The surface this antibody Fv covered was a mostly helical face of MobC, a plasmid mobilization relaxosome protein from Fusobacteriaceae. On it, leucines and a few aromatic rings lay among lysines, glutamates and asparagines. Every structure and binding outcome here came from a computer model's assessment of the interface, and none was measured.

The target sequence: MKNLSVRLNEEDYNILEIKSNALGVTKNEFIRRIIRLSVIDNIEDFNTNLKELLLLKRSLSNNINQLAKKGHNVEKFEEVKKELDELWESLNQ

The starting binder: VH: QVQLVQSGAEVKKPGASVKVSCKASGYTFTFYNIHWVRQAPGQGLEWMGYIYPSDGPTKYNEKFRGKATMTSDTSASTAYMELSSLRSDDTAVYYCARDLLLSNALDYWGQGTTVTVSS VL: DIVMTQSPSTLSASVGDRVTITCKASQDIFFALAWYQQKPGKAPKLLISDADDLEYGVPSRFSGSGSGTEFTLTISSLQPDDFATYFCQQDLFNPFTFGQGTKLEIK

Folding the sequences together gives this model.
């Protein structure tokens, strides 16, 4: 077992105490759980999925805008546009 | 021909409000977002927000939430931006611009509306 | 907010020169970068979307490159019509911030 000393401001310390008490664990055990469950371990997967969504959106955008520039009716894609815009907004919360 | 035509220059006193219009033509108004961008004298560009005229979702730069109100009138193919409680640092050129489909890049811009706030 | 930093702020060049303008994002924006040209008293004009997609009607001497946090706009052979101010914009995360601009002046 290795020891680590950290300084917390009052707000962060109070949050740690409240959340550890709510789970019925020590502050040390809460910290260990957060380290094991860190979102950082999933950042590469999130970025990969976001990149793939962005590449799909880019491809659709290029194709639809080319059709619009050629005078084709692109209004049939309105529902797809709305759904993709809503998905993107939910990911950017 | 896609065209965005904005209302004319405005001179206002501090505390007043102003409503800028942006009339669109040459495309289906309700299918593209209309963004608002400001440029203070001698300064760069600052994105303010957009509106989707079809069903009205509006996204604001949080800096302008409460300062700017974006609306549209689909029957007139016109977007509006109202600025409230004007201060001298609201003096700028305000642009409306249309995005590309499924993109936030701005492919057509209005000519700009100069709003001057002075005592 | 994502800070977009352009360099240089001012660039002096001659007709025929190859010029490069750099835009750096404070965090990863993938390819979501647009370039605009603005002449005095005029609205900006979109040149390039998604880092490297040249807009219709924009001369082929304009090109864009980069991804992630560093992007470049290149004019391969400068023409008189190209003296203007250039802005980059990230268009991925609200607010869609612009760089401070690069003024390209005749030498």
């Amino acid at each position: 077992m290795k020891n680590l000393s950290v300084r917390l401001n009052e707000e962060d310390y109070n949050i740690l105490e409240i959340k550890s008490n709510a789970l019925g664990v020590t502050k040390n055990e809460f910290i260990r759980r957060i380290i094991r469950l860190s979102v950082i371990d999933n950042i590469e997967d999130f970025n990969t999925n976001l990149k793939e969504l962005l590449l799909l959106k880019r491809s659709l955008s290029n194709n639809i805008n080319q059709l619009a520039k050629k005078g084709h009716n692109v209004e049939k894609f309105e529902e797809v546009k709305k759904e993709l815009d809503e998905l993107w907004e939910s990911l950017n919360q | 021909q896609v065209q965005l035509v904005q209302s004319g220059a405005e001179v206002k006193k501090p505390g007043a409000s102003v409503k800028v219009s942006c009339k669109a033509s040459g495309y289906t108004f309700t299918f593209y977002n209309i963004h608002w961008v400001r440029q203070a004298p001698g300064q760069g560009l600052e994105w303010m927000g957009y509106i989707y005229p079809s069903d009205g979702p509006t996204k604001y730069n949080e800096k302008f939430r409460g300062k700017a109100t974006m609306t549209s009138d689909t029957s007139a193919s016109t977007a509006y931006m109202e600025l409230s409680s004007l201060r001298s640092d609201d003096t700028a050129v305000y642009y409306c611009a249309r995005d590309l489909l499924l993109s936030n890049a701005l492919d057509y811009w209005g000519q700009g509306t100069t709003v001057t706030v002075s005592s | 907010d994502i800070v977009m930093t352009q360099s240089p702020s001012t660039l002096s060049a001659s007709v025929g020169d190859r010029v490069t303008i750099t835009c750096k994002a404070s965090q990863d924006i993938f390819f979501a970068l647009a370039w605009y040209q603005q002449k005095p008293g005029k609205a900006p004009k979109l040149l390039i979307s998604d880092a490297d997609d040249l807009e219709y009607g924009v001369p082929s001497r304009f090109s864009g490159s980069g991804s992630g946090t560093e992007f470049t706009l290149t004019i391969s052979s400068l023409q008189p019509d190209d003296f203007a101010t250039y802005f980059c914009q990230q268009d991925l995360f609200n607010p869609f911030t612009f760089g401070q601009g690069t003024k390209l002046e005749i030498k």

I will mark binder residues VH or VL and leave target residues bare, numbering sequentially along each chain. Each mutant was compared with its parent, the best design up to that point.

We began with the swap VL F31D, in CDR-L1, where the phenylalanine lay against L54, L55 and R58. Introduced into this binder, it was a predicted setback for binding, and we kept the parent. The model could not place the mutant reliably, so we can only infer that a small, charged aspartate was a poor cover for the leucines, even with an arginine nearby.

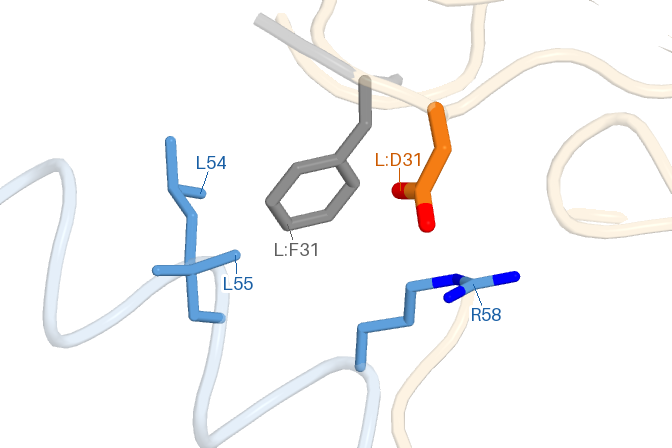
VL F31D beside L54, L55 and R58, with the old side chain gray, the new one orange and target residues blue. These views use one predicted model apiece and draw its polar contacts as dashes; a bond that most other predictions lack is treated as absent in the text.

Next came VH L101F, in CDR-H3. The leucine touched I64, V74 and K81, while its backbone hydrogen-bonded to S61 and N65. When we introduced the swap, what we saw was tighter predicted binding, and this mutant became the parent. The phenylalanine kept the backbone bonds and sat against I64, F77 and K81. Its larger ring probably filled this hydrophobic patch better, though neighbouring contacts also shifted.

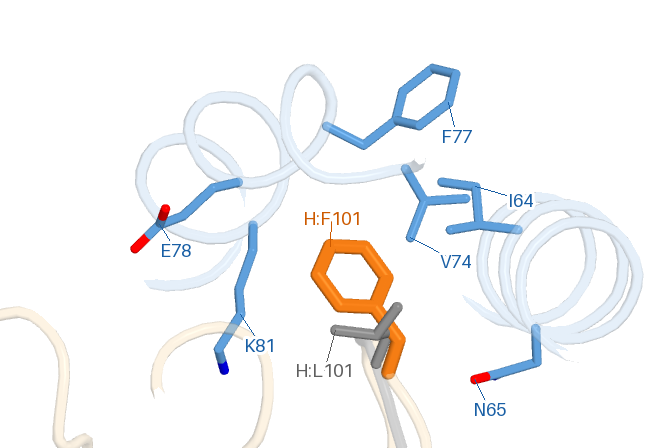
VH L101F among I64, N65, V74, F77, E78 and K81.

VH F101H then put a different ring at that spot beside I64, F77 and K81. Introduced into the parent, it produced a large loss in modelled binding, so phenylalanine stayed. No trustworthy structure emerged, but histidine is smaller and more polar, and presumably suited the greasy patch less well than either phenylalanine or leucine.

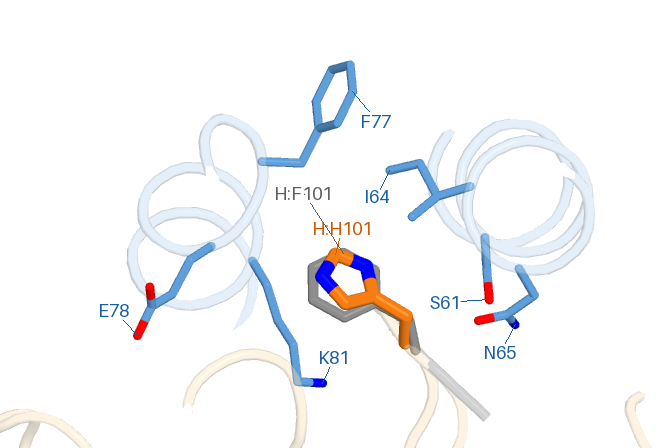
VH F101H with S61, I64, N65, F77, E78 and K81.

Back in CDR-L1, VL F30W enlarged a ring that rested on N47, L50, K51 and L54. In this binder, the swap was a step back for predicted binding and was dropped. Tryptophan still reached L50, K51 and L54 but lost N47, and VH L102 came away from the target's K57. The extra bulk may have disturbed how the binder sat.

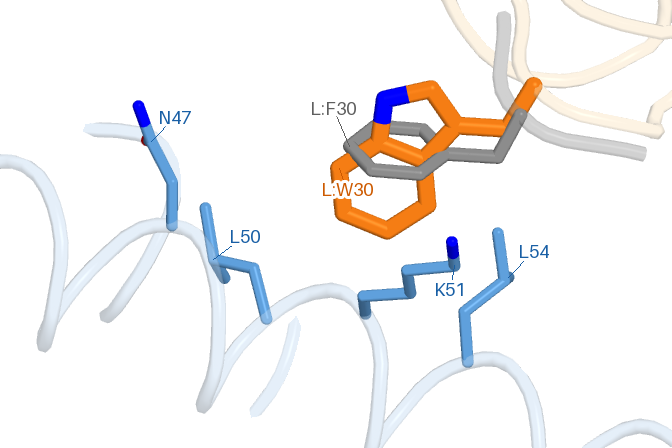
VL F30W against N47, L50, K51 and L54.

In CDR-H2, VH Y52Q replaced a tyrosine that hydrogen-bonded to E78 and leaned on E78, K81 and K82. When we made this swap, computed binding held steady, and the parent stood. Glutamine only grazed K81 and D85, which suggested that the tyrosine's contacts added little overall.

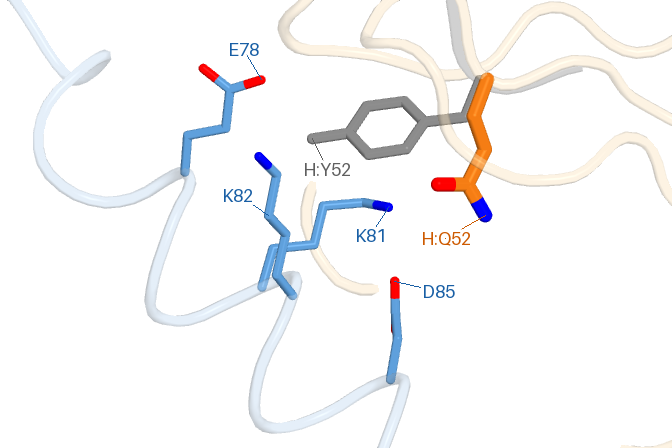
VH Y52Q near E78, K81, K82 and D85.

VL D53E lengthened a CDR-L2 acid that formed a salt bridge with R58 and a hydrogen bond with N62. Put into the parent, it produced a loss in predicted binding and was set aside. Glutamate kept both interactions, so the local contacts did not explain the result, although elsewhere VL F30 lost touch with N47.

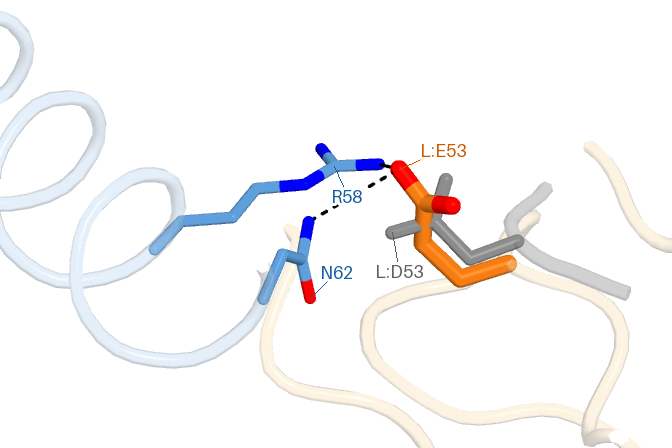
VL D53E beside R58 and N62.

Over in CDR-H1, VH F31S removed a ring that contacted I64, V74, E75 and E78. Introduced into this binder, it was an improvement for modelled binding, and we carried it forward. Serine hydrogen-bonded to E78, while VH Y32 and VH F101 settled onto V74 and VH T28 bonded to N73. Some contacts went, including the bond from VH S54 to E78. A small hydroxyl side chain probably suited this acidic stretch and left room for its neighbours.

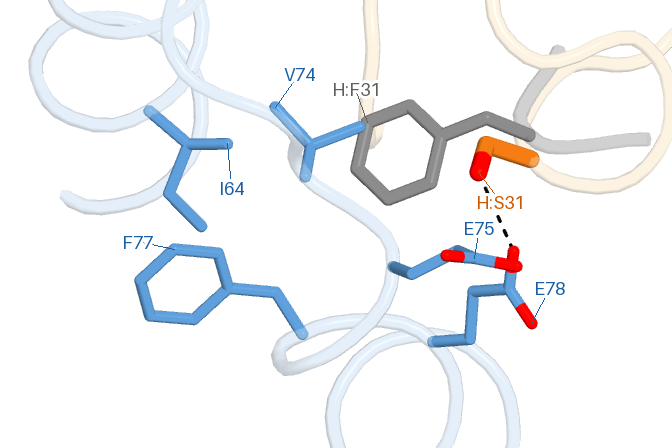
VH F31S with I64, V74, E75, F77 and E78.

VH P57K changed a CDR-H2 proline that had no lasting contact with the target. When we introduced it, the model showed tighter binding, giving us a new parent. The lysine formed a salt bridge with E89, and hydrogen bonds appeared from VH T30 to E78 and from VH N33 to K81, while VL D53 lost its bond to N62. The charge need not have been the cause, since removing proline's backbone constraint may itself have helped the loop settle.

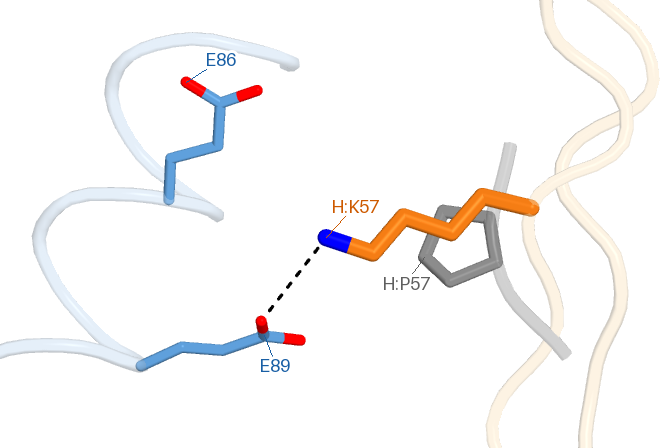
VH P57K near E86 and E89.

VH T30H exchanged the CDR-H1 threonine that now bonded to E78. In the parent, it produced no net change in predicted binding and was not kept. Histidine bonded to both E75 and E78, but the backbone of VH S31 lost its bond to E78, so gain and loss may have cancelled.

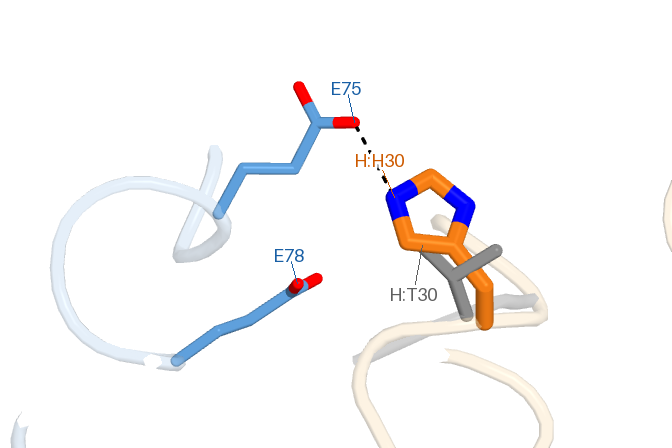
VH T30H beside E75 and E78.

In CDR-L3, VL L92G took away a side chain that lay on L54 and W88. Introduced into this binder, it was a predicted improvement for binding, and the mutant took over as parent. The glycine backbone hydrogen-bonded to W88, and VL F30 now reached that tryptophan too. VH L102 regained the target's K57, and VH K57 paired with E86. Removing the leucine plausibly let the surrounding loops fit more closely.

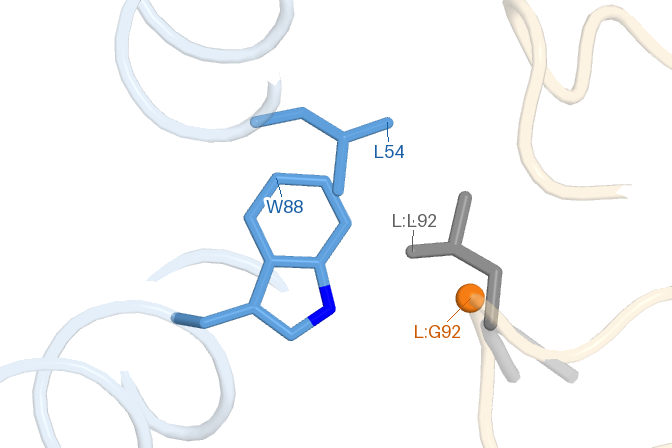
VL L92G with L54 and W88.

With VH T30Y we returned to the threonine bonded to E78. When we introduced tyrosine, what we saw was steady binding in the model, so threonine remained. The ring lay on E75 and E78 and bonded to E75, but VH T28 lost its packing there and VH S31 its backbone bond to E78. This looked like an even trade.

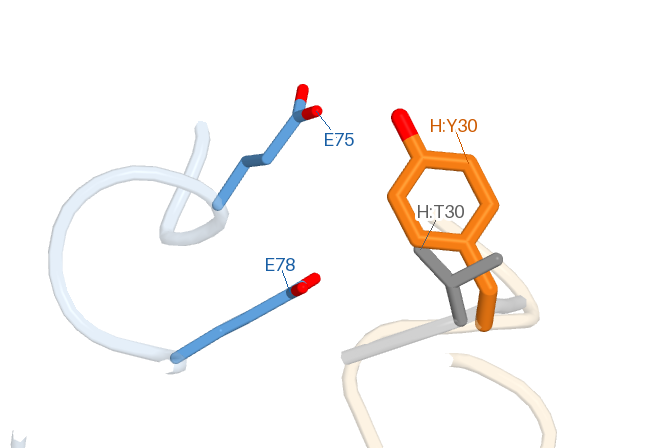
VH T30Y against E75 and E78.

VH K57N removed the CDR-H2 charge that was paired with E86. Introduced into the parent, it left computed binding about where it had been, and we retained lysine. Asparagine held no consistent contact with the target, which suggested that the earlier gain owed more to losing proline than to making a salt bridge.

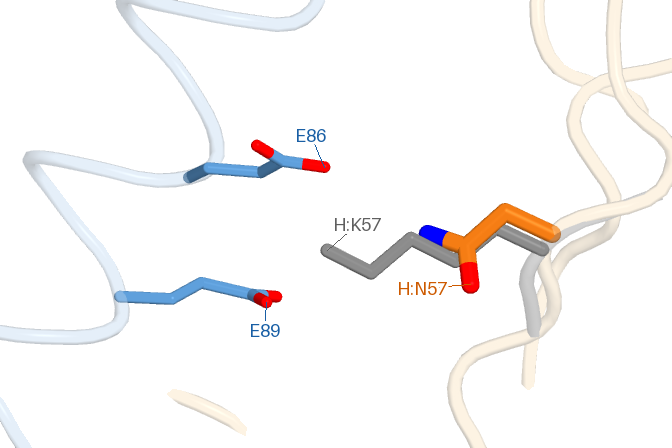
VH K57N near E86 and E89.

VH L102K put a charge into CDR-H3, where leucine nestled among the target's K57, L60, S61, K81 and L84. In this binder, it was a severe setback for predicted binding and was discarded. The lysine merely brushed R58, S61 and N62, the binder shifted on the target, and CDR-H1 lost contacts with E75 and E78. A site lined by leucines and flanked by lysines probably could not accommodate another positive charge.

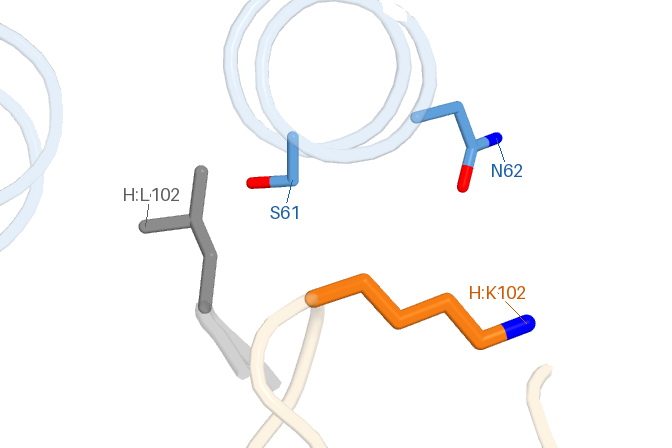
VH L102K near S61 and N62, with the parent overlaid on the mutant's pose.

VH K59T shortened a CDR-H2 lysine that lay against E89 and formed a salt bridge with it. When we made the swap, predicted binding stayed level, and the parent was unchanged. Threonine scarcely reached E89. The bridge was apparently worth little, as is common where water competes for the charges.

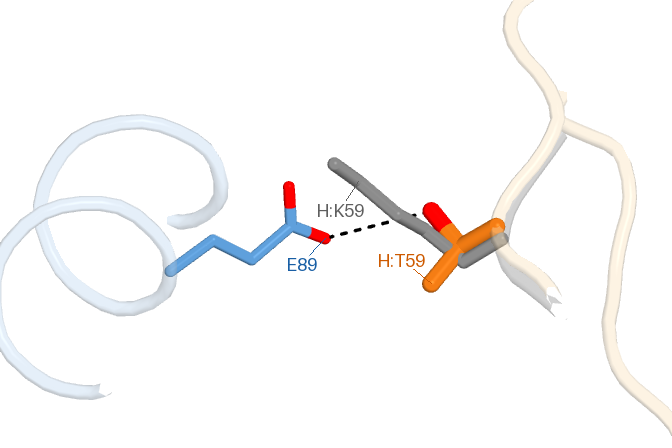
VH K59T beside E89.

VH T30V replaced the threonine bonded to E78 with a nonpolar residue of similar shape. Placed in the parent, it produced no net change in modelled binding and was not adopted. Valine only skimmed E75 and E78, and the VH S31 backbone bond went again. With nothing evident to offset them, those lost bonds had probably mattered little in any of the swaps here.

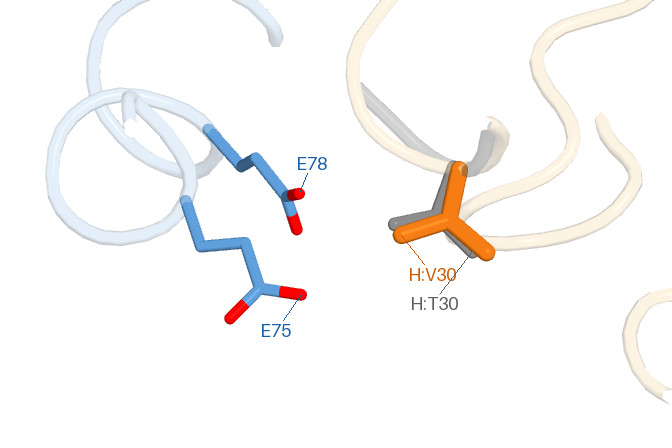
VH T30V with E75 and E78.

Nearby in CDR-H1, VH T28Q lengthened a threonine that bonded to N73 and touched E75. Introduced into this binder, it was a neutral change for predicted binding, and we stayed with the parent. Glutamine bonded to E75 instead, seemingly exchanging one polar contact for another of similar worth.

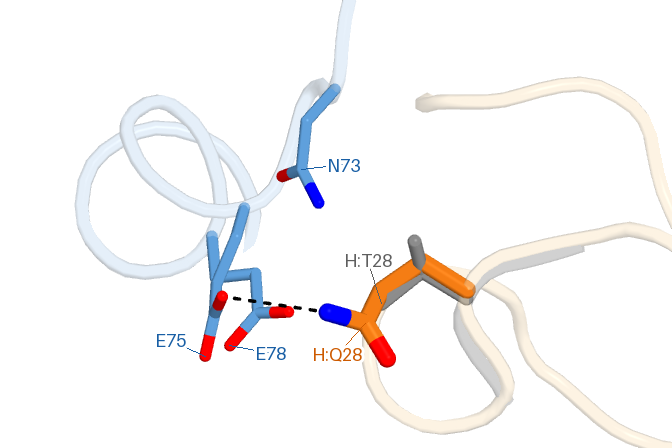
VH T28Q near N73, E75 and E78.

The best design of the series therefore carried VH F31S, VH P57K, VH L101F and VL L92G, and was predicted to bind far better than the start, with a confidently modelled interface.

Its sequence: VH: QVQLVQSGAEVKKPGASVKVSCKASGYTFTSYNIHWVRQAPGQGLEWMGYIYPSDGKTKYNEKFRGKATMTSDTSASTAYMELSSLRSDDTAVYYCARDLFLSNALDYWGQGTTVTVSS VL: DIVMTQSPSTLSASVGDRVTITCKASQDIFFALAWYQQKPGKAPKLLISDADDLEYGVPSRFSGSGSGTEFTLTISSLQPDDFATYFCQQDGFNPFTFGQGTKLEIK

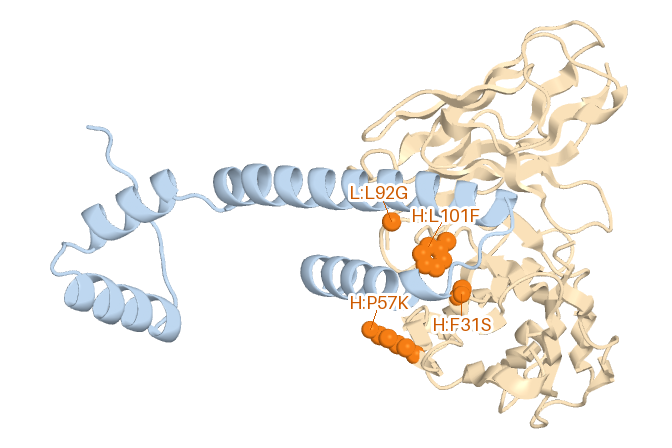
The whole final complex, with the target pale blue, the binder pale orange and the side chains that differ from the start as orange spheres.

So what did this target want from a binder? Above all, the predictions favored a hydrophobic CDR-H3, with phenylalanine at VH 101 against I64, V74 and F77, and leucine at VH 102 against L60 and L84. They also favored phenylalanines at VL 30 and VL 31 around L54, and aspartate over glutamate at VL 53 beside R58. Near those anchors, small residues did better, with serine at VH 31 facing E78 and glycine at VL 92 next to W88.

VH 57 accepted lysine or asparagine, while VH 28, 30, 52 and 59 tolerated the swaps tried, so a visible hydrogen bond or salt bridge was a poor guide to importance. The things to avoid, by these predictions, were proline at VH 57, tryptophan at VL 30, an acid at VL 31 and, most of all, polar or charged side chains at VH 101 and VH 102.